Substitutions in a minibinder against ribonuclease P protein

The target is the ribonuclease P protein component from Chloroflexota.

Target sequence: MERHKKRQLRQEALAAGPRGFNMISLRNRADFERVRRTGRSWTHPFAVLVAGANNLPHSRFGFVASRQVGNAVVRNRSKRVLRAAVRATITQVPAGWDVILIARNGLRQRGLAEALVALRHLLRAAALRQPSAAAGA

Starting minibinder sequence: SIEEILAAMKKELDKVLDLILKYAGPSVDPNVGPGERRRARRRLEDALDEYFKILDAYEALKAQ

This is the structural model for those sequences.
Amino acid sequence: MERHKKRQLRQEALAAGPRGFNMISLRNRADFERVRRTGRSWTHPFAVLVAGANNLPHSRFGFVASRQVGNAVVRNRSKRVLRAAVRATITQVPAGWDVILIARNGLRQRGLAEALVALRHLLRAAALRQPSAAAGA
Amino acid sequence: SIEEILAAMKKELDKVLDLILKYAGPSVDPNVGPGERRRARRRLEDALDEYFKILDAYEALKAQ
Repeated sequence: MERHKKRQLRQEALAAGPRGFNMISLRNRADFERVRRTGRSWTHPFAVLVAGANNLPHSRFGFVASRQVGNAVVRNRSKRVLRAAVRATITQVPAGWDVILIARNGLRQRGLAEALVALRHLLRAAALRQPSAAAGA
Repeated sequence: SIEEILAAMKKELDKVLDLILKYAGPSVDPNVGPGERRRARRRLEDALDEYFKILDAYEALKAQ
């Protein structure tokens, strides 16, 4: 029995996610540059939300953590908590936006429930609307 | 005036956020060489420190 196949099948299952709600990531310099040129920001004690329109039929997400949050383990946990909060609210984010979430010290030692409250407040404050170009779906 | 100080802080926050966004991409981009990625990571960390230092001060003053 090959351990490599078992690991690969597990990784593929985790990556699949729920149908119609897969979260797409910002991956490269050009993606972040687009947000840089056109983005606006909103703040909460747990996180900062930066968003810019992307002209795609979907939204994409990036996650950053400040050194204030803690060491590498704590920072990676904080990014995972924000990522989970986005997955839980993905249907509340209109298509057509590149969104960056930056973890703040206030998120330290907090869990998904607190991150969800913060994210809902940030999305409400941002009041993002689906751009006409993205409405093609 | 307090309003002039807050406006200046907001302008500075925008400048530092620009640096965060400038360096965030290269710090995670797999197609960027490891030396450039390391430098971008360092600059990103410095920009984040500065951003939140100013943001904390801005929020404290605004709450007065």

All the structures and binding effects described here come from computational prediction, and none from laboratory measurement.

Is the D49Q variant predicted to bind the target worse than the starting design? Yes, far worse. D49, in the binder's second helix, forms a salt bridge with the target's R67, and with glutamine there the binder cannot be placed reliably. Glutamine can still form hydrogen bonds, so the lost charge or the extra length is probably responsible. The starting design remains the current lead.

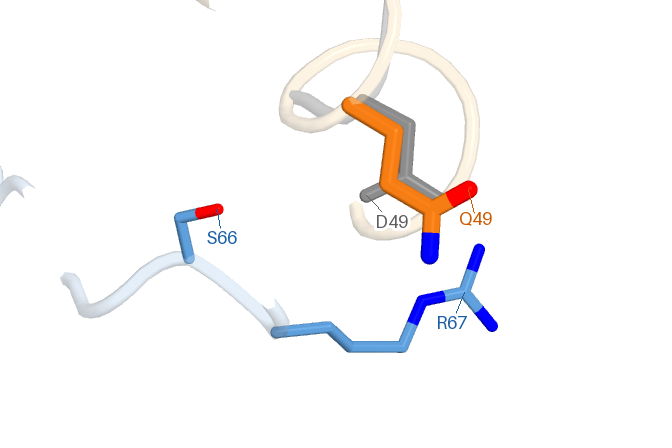
D49Q is overlaid on the earlier pose beside target S66 and R67, with the old side chain gray, the new one orange and target residues blue. Only one of the repeated predictions is pictured each time, with dashes for its possible hydrogen bonds; some don't hold up in repeat predictions, and the text doesn't count them.

Is modelled binding impaired by E59Y? Yes, severely, and the substitution is dropped. E59, late in the second helix, pairs with the target's R104. Tyrosine replaces that acid with a bulky neutral ring, and no dependable complex emerges. Either the missing charge or the added bulk could be at fault.

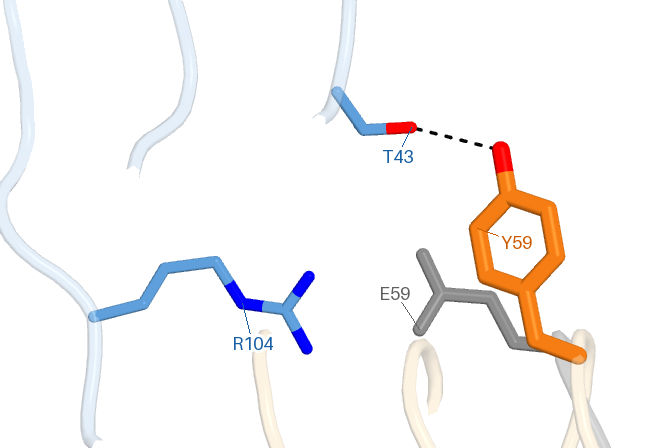
E59Y is shown with target T43 and R104.

Would you expect L21W to help this binder engage the target? No, it is predicted to hinder engagement greatly. L21, in the first helix, nestles against the target's V35, R36 and V50. Tryptophan is also hydrophobic, yet it leaves the binding arrangement uncertain, which suggests that its rings are too large for the space. Leucine stays.

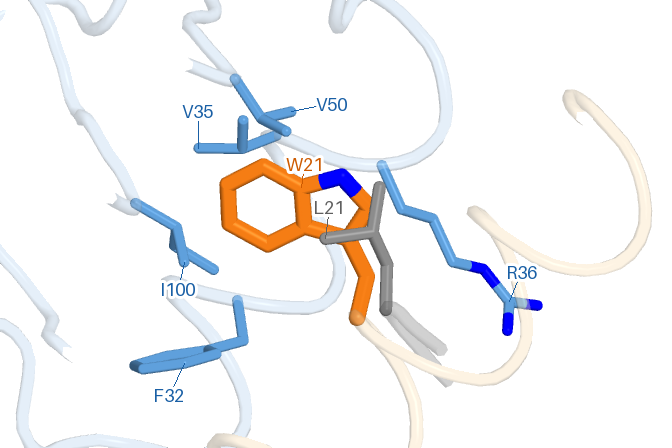
L21W is shown among target F32, V35, R36, V50 and I100.

True or false: D46H would boost the binder's predicted affinity? False; it falls sharply, and aspartate is kept. D46, in the second helix, is another salt-bridge partner of the target's R67. Histidine offers no negative charge to that arginine and has a different shape, and the variant finds no convincing position on the target.

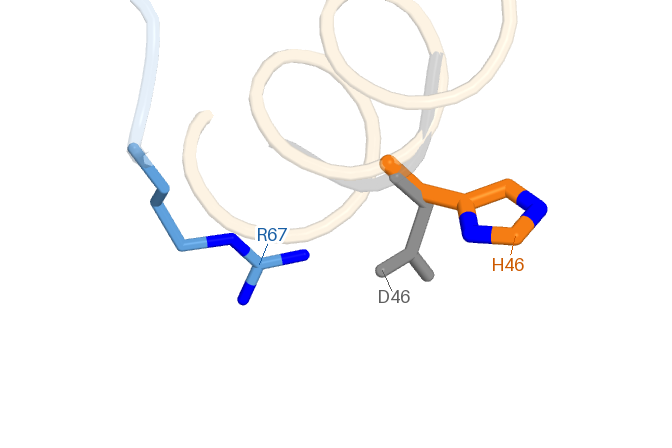
D46H is overlaid on the earlier pose beside target R67.

What binding outcome is expected for D46E relative to the current lead? Likely much impaired, so the starting design stands. Glutamate keeps the charge that pairs with the target's R67, but the complex again becomes uncertain. Charge alone seems insufficient here, and the extra methylene may put the acid in a less useful place.

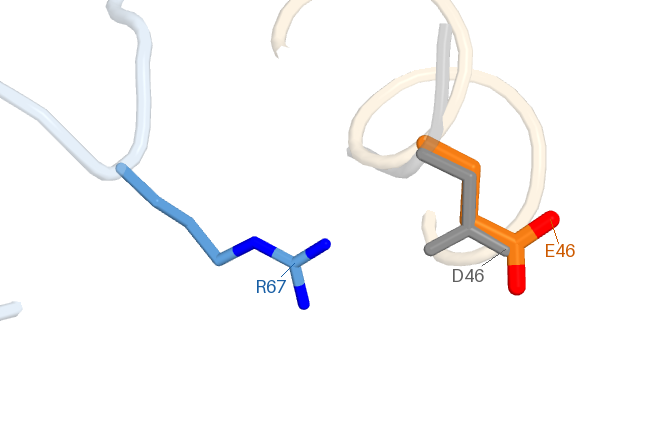
D46E is overlaid on the earlier pose next to target R67.

With V28M, does the modelled binder become less sticky toward the target? No, it becomes stickier, and this variant is now the current lead. V28, at the end of the first helix, only grazes the target's R27 and F32. Methionine brushes these too and reaches toward target F63 and V64, while binder D56 gains a hydrogen bond to target Q68. A longer, flexible nonpolar chain may fill this spot better, although such light contacts are an incomplete explanation.

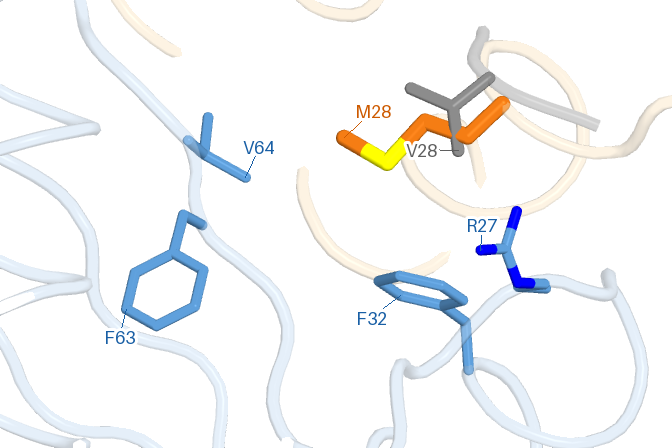
V28M is shown with target R27, F32, F63 and V64.

With M28 in place, is the D46E variant expected to bind worse? Yes, worse, and it is set aside. Aspartate forms a salt bridge with the target's R67, whereas glutamate makes no lasting contact with the target. The bond from binder D56 to target Q68 also disappears. This supports the idea that position 46 prefers a short side chain.

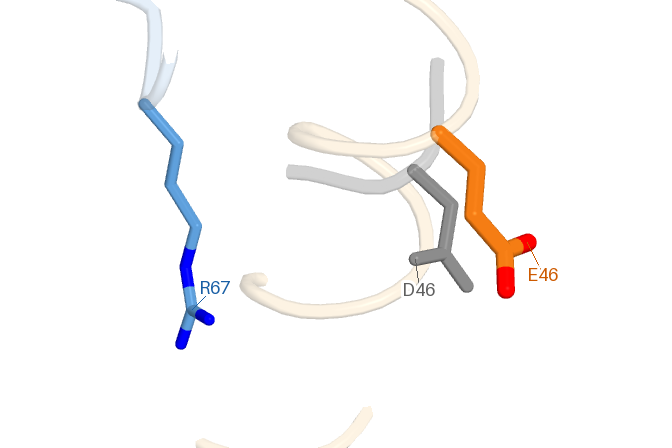
D46E is shown with target R67.

Is predicted binding impaired by D18S? Not at all; it is enhanced, and S18 joins M28 in the current lead. D18, in the first helix, rests against the target's R36 and forms both a salt bridge and a backbone hydrogen bond with it. Serine keeps the backbone bond and replaces the other interactions with a hydrogen bond. Elsewhere, binder D29 loses its packing against target N28, and binder D56 its bond to target Q68. The contacts do not readily explain the gain, though a small neutral group may cost less to draw out of water.

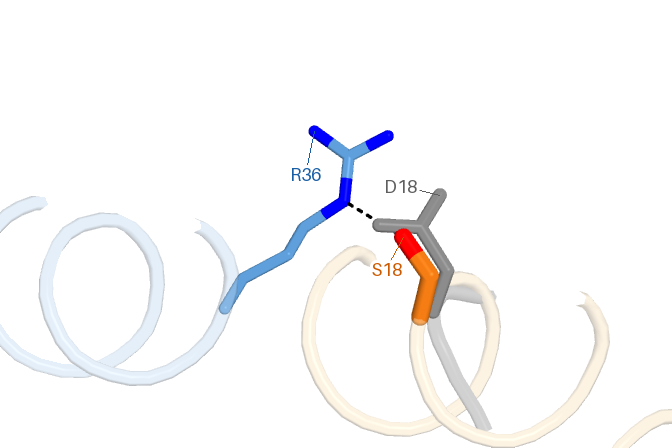
D18S is shown with target R36.

Would you expect L55G to help the binder engage? No, the prediction is far weaker engagement, so leucine is retained. L55, in the second helix, lies against the target's T43 and R104, while glycine holds no stable contact. Binder D56 and E59 also lose their salt bridges to R104. Farther away, binder L21 shifts from target V35 to I100, and binder D29 returns to target N28. Leucine may position R104 for the nearby acids, and glycine may also loosen the helix.

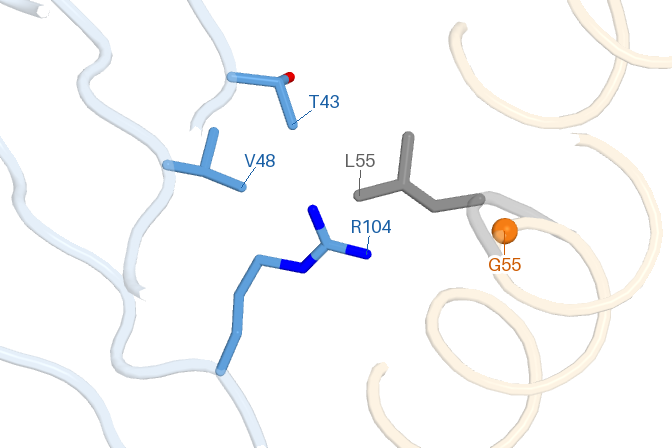
L55G is shown with target T43, V48 and R104.

True or false: L17S would raise the computed affinity? False; it drops steeply, and the current lead is unchanged. L17, in the first helix, makes a nonpolar contact with V50 on a target strand. With serine, no trustworthy bound arrangement appears, probably because a small polar group cannot cover that hydrophobic surface.

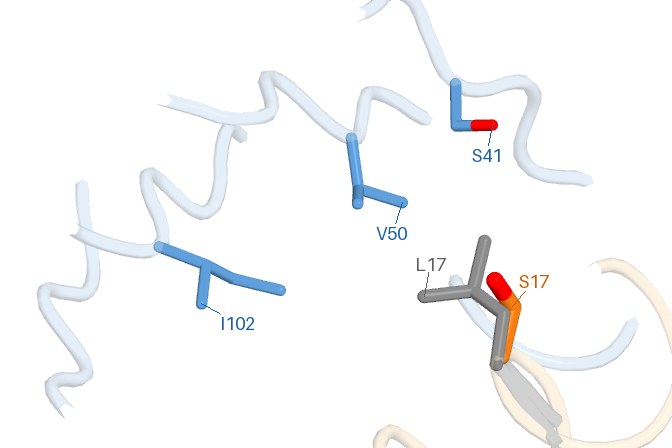
L17S is overlaid on the earlier pose near target S41, V50 and I102.

How is Y51M expected to bind relative to the current lead? Likely far worse, so tyrosine stays. Y51, in the second helix, only skims the target's S41, T43 and V48. Methionine settles more firmly against target V48 and I102, while binder F52 loses its contact with I102. That exchange hardly accounts for so large a loss. The tyrosine ring may support its neighbors or the binder's own fold.

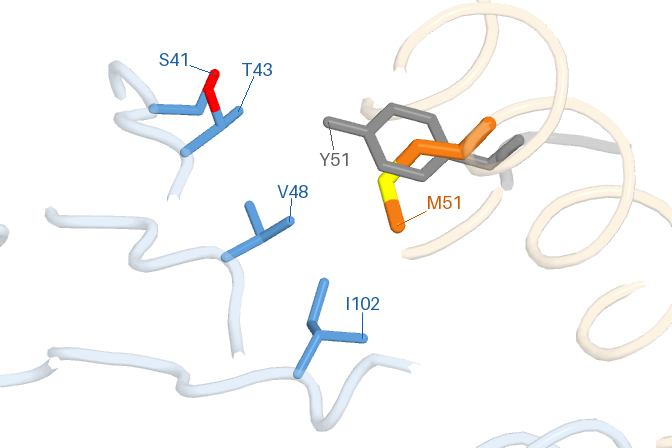
Y51M is shown with target S41, T43, V48 and I102.

With E59L, is the binder predicted to become less sticky? Yes, less sticky, and the substitution is discarded. The salt bridge to the target's R104 gives way to glancing contacts with T43 and R104, and binder R41 ends up near the similarly charged target R75. Since both leucine and tyrosine do worse at position 59, its negative charge probably matters.

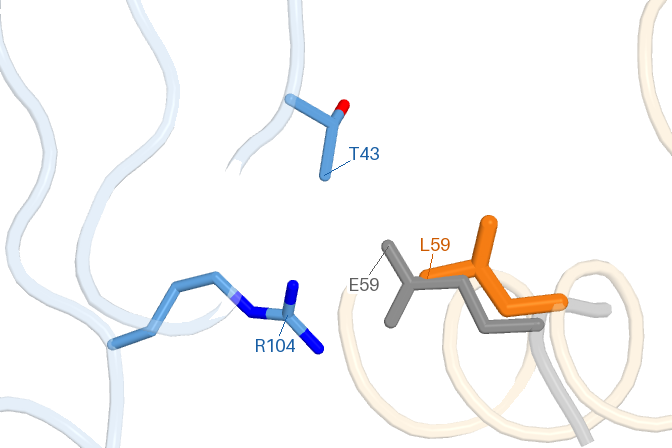
E59L is shown with target T43 and R104.

Is the D46N variant expected to bind the target worse? No, about equally, and the current lead keeps D46. Asparagine exchanges the salt bridge with target R67 for a hydrogen bond. It closely matches aspartate in size, unlike glutamate or histidine, so reach and shape seem to count for more than charge here, although those substitutions were made in earlier designs.

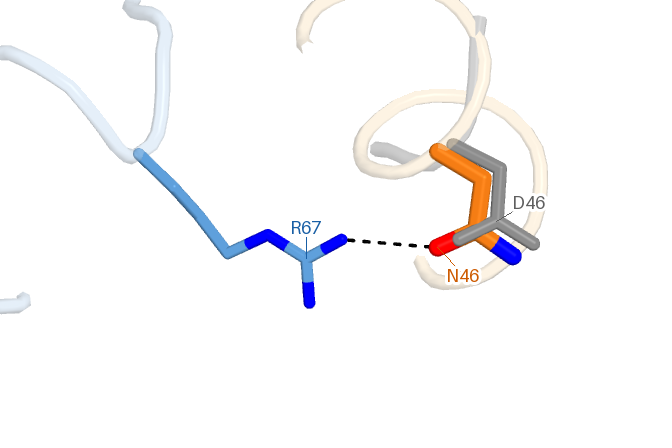
D46N is shown with target R67.

Is modelled binding impaired by A24D? Yes, heavily, so alanine remains. A24, in the first helix, sits against the target's F32, and the aspartate variant has no well-defined placement. A methyl group suits an aromatic neighbor, whereas an acid would presumably have to shed water with little compensation.

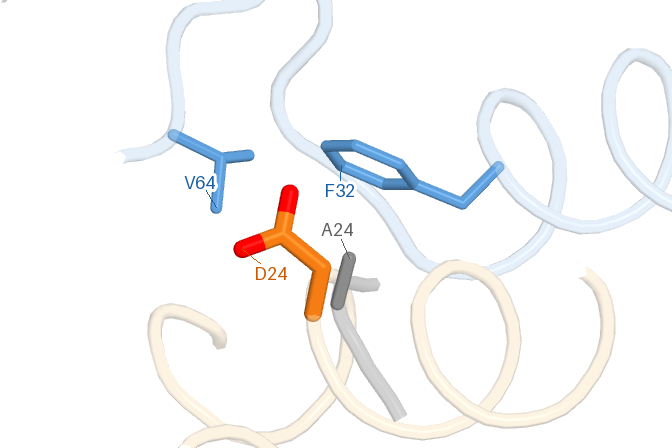
A24D is shown with target F32 and V64.

Would you expect F52D to help engagement? No, predicted engagement is essentially unaffected, and the substitution is not carried forward. F52, in the second helix, leans on the target's V48, I102 and R104. Aspartate gives up V48 and I102, but hydrogen bonds to target S66 and the N105 backbone, lies against Q68 and R104, and forms a salt bridge with R104. Binder I20 picks up target I102, and binder D49 gains packing and a hydrogen bond to the backbone of target R67 as binder E45 loses its bond there. The new interactions appear to offset the loss of the ring.

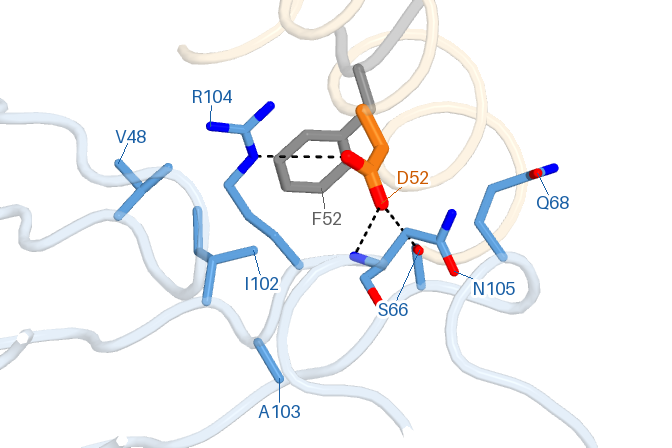
F52D is shown with target V48, S66, Q68, I102, R104 and N105.

True or false: G25Y would boost predicted affinity? False; it stays about level, and glycine is kept. G25, late in the first helix, has only faint contact with the target's R27, R29 and F32. Tyrosine presses against these and target N28, and hydrogen bonds to the R27 backbone. However, binder E36 loses its salt bridge to target R29, which may cancel the benefit.

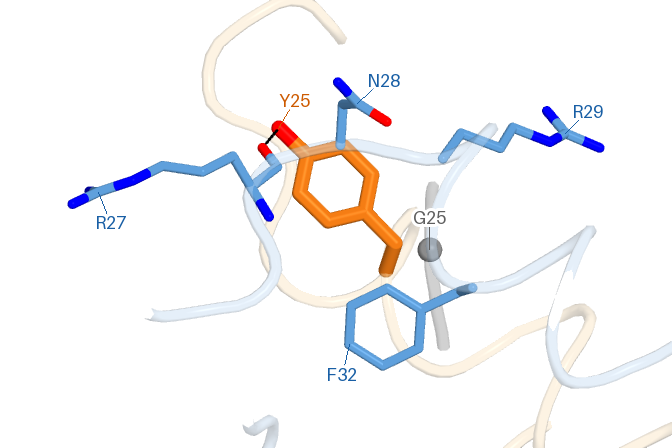
G25Y is shown with target R27, N28, R29 and F32.

What is the expected binding outcome of L21Y against the current lead? Likely greatly impaired, so L21 stays. Leucine's fit against target V35, R36 and V50 gives way to a complex that cannot be modelled with confidence. Together with the tryptophan result, this suggests that the site accommodates large aromatic side chains poorly.

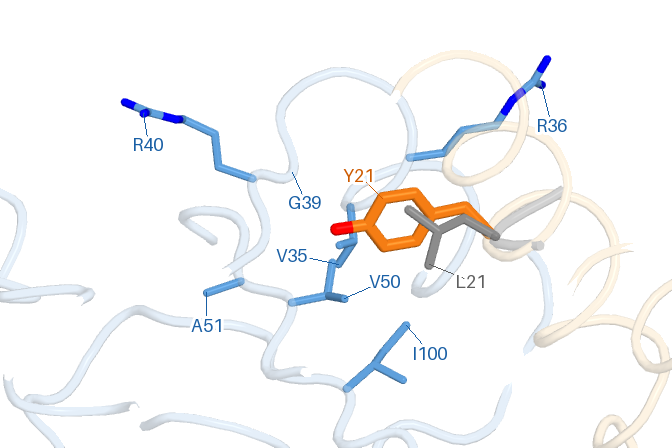
L21Y is shown with target residues including V35, R36, V50 and I100.

With F52S, does the modelled binder become less sticky? No, it becomes stickier, and this variant takes over as the current lead. Serine trades the ring's contacts with target V48, I102 and R104 for a hydrogen bond to target Q68. Binder L21 gains packing against target I100, binder D29 regains target N28, and binder D49 hydrogen bonds to target S66, though binder E45 loses its bond to the backbone of target R67. With aspartate also tolerated, this position seems to suit a small polar residue, and serine may leave more room for the surrounding interface to settle.

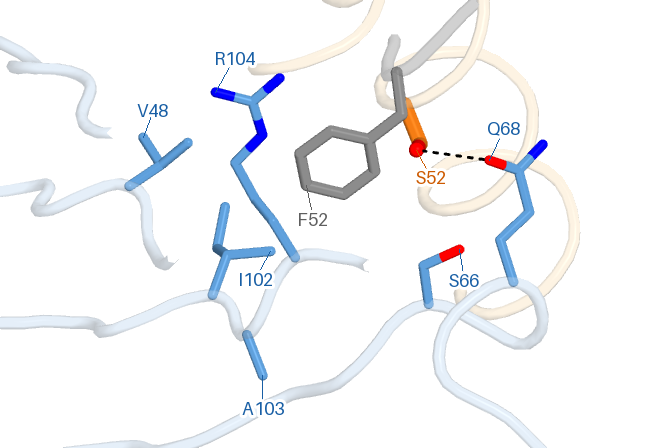
F52S is shown with target V48, S66, Q68, I102, A103 and R104.

The best design overall carries D18S, V28M and F52S. It is predicted to bind far better than the starting design, and its interface is modelled with confidence.

Final sequence: SIEEILAAMKKELDKVLSLILKYAGPSMDPNVGPGERRRARRRLEDALDEYSKILDAYEALKAQ

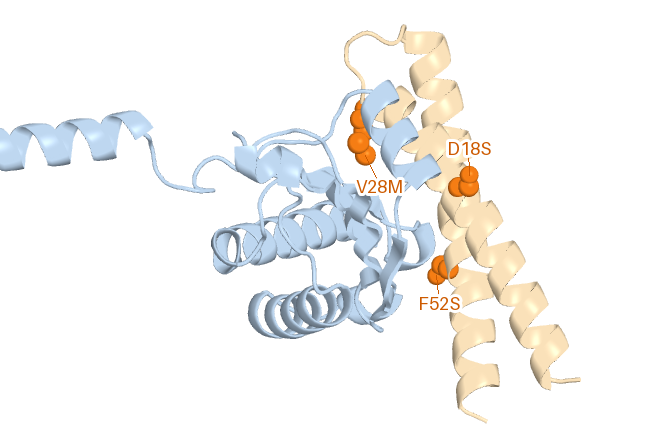
The whole final complex is shown with the target pale blue, the binder pale orange and the side chains that differ from the start as orange spheres.

What, then, does this target want from a binder? The predictions favor nonpolar side chains of suitable size along the first helix: L17 on target V50, L21 among target V35, R36, V50 and I100, and A24 and M28 against target F32. In the second helix they favor L55 against target T43 and R104, and tyrosine at 51 despite its light contact. Binder L48 covers target V64 and S66, though no variant tests it.

The predictions also favor acids facing the target's arginines, with D49 and D46 at R67 and E59 at R104. Asparagine serves about as well at 46. Binder E36, E45 and D56 pair with target R29, R67 and R104 respectively, but are likewise untested. At binder positions 18 and 52, serine is preferred, hydrogen bonding to target R36 and Q68.

The predictions argue against large aromatics at binder position 21, serine at 17, an acid at 24, glutamate or histidine at 46, glutamine at 49, methionine at 51, glycine at 55 and hydrophobic replacements at 59. Added contacts alone do not ensure better predicted binding, so judge each substitution by its fit and by what its neighbors gain or lose.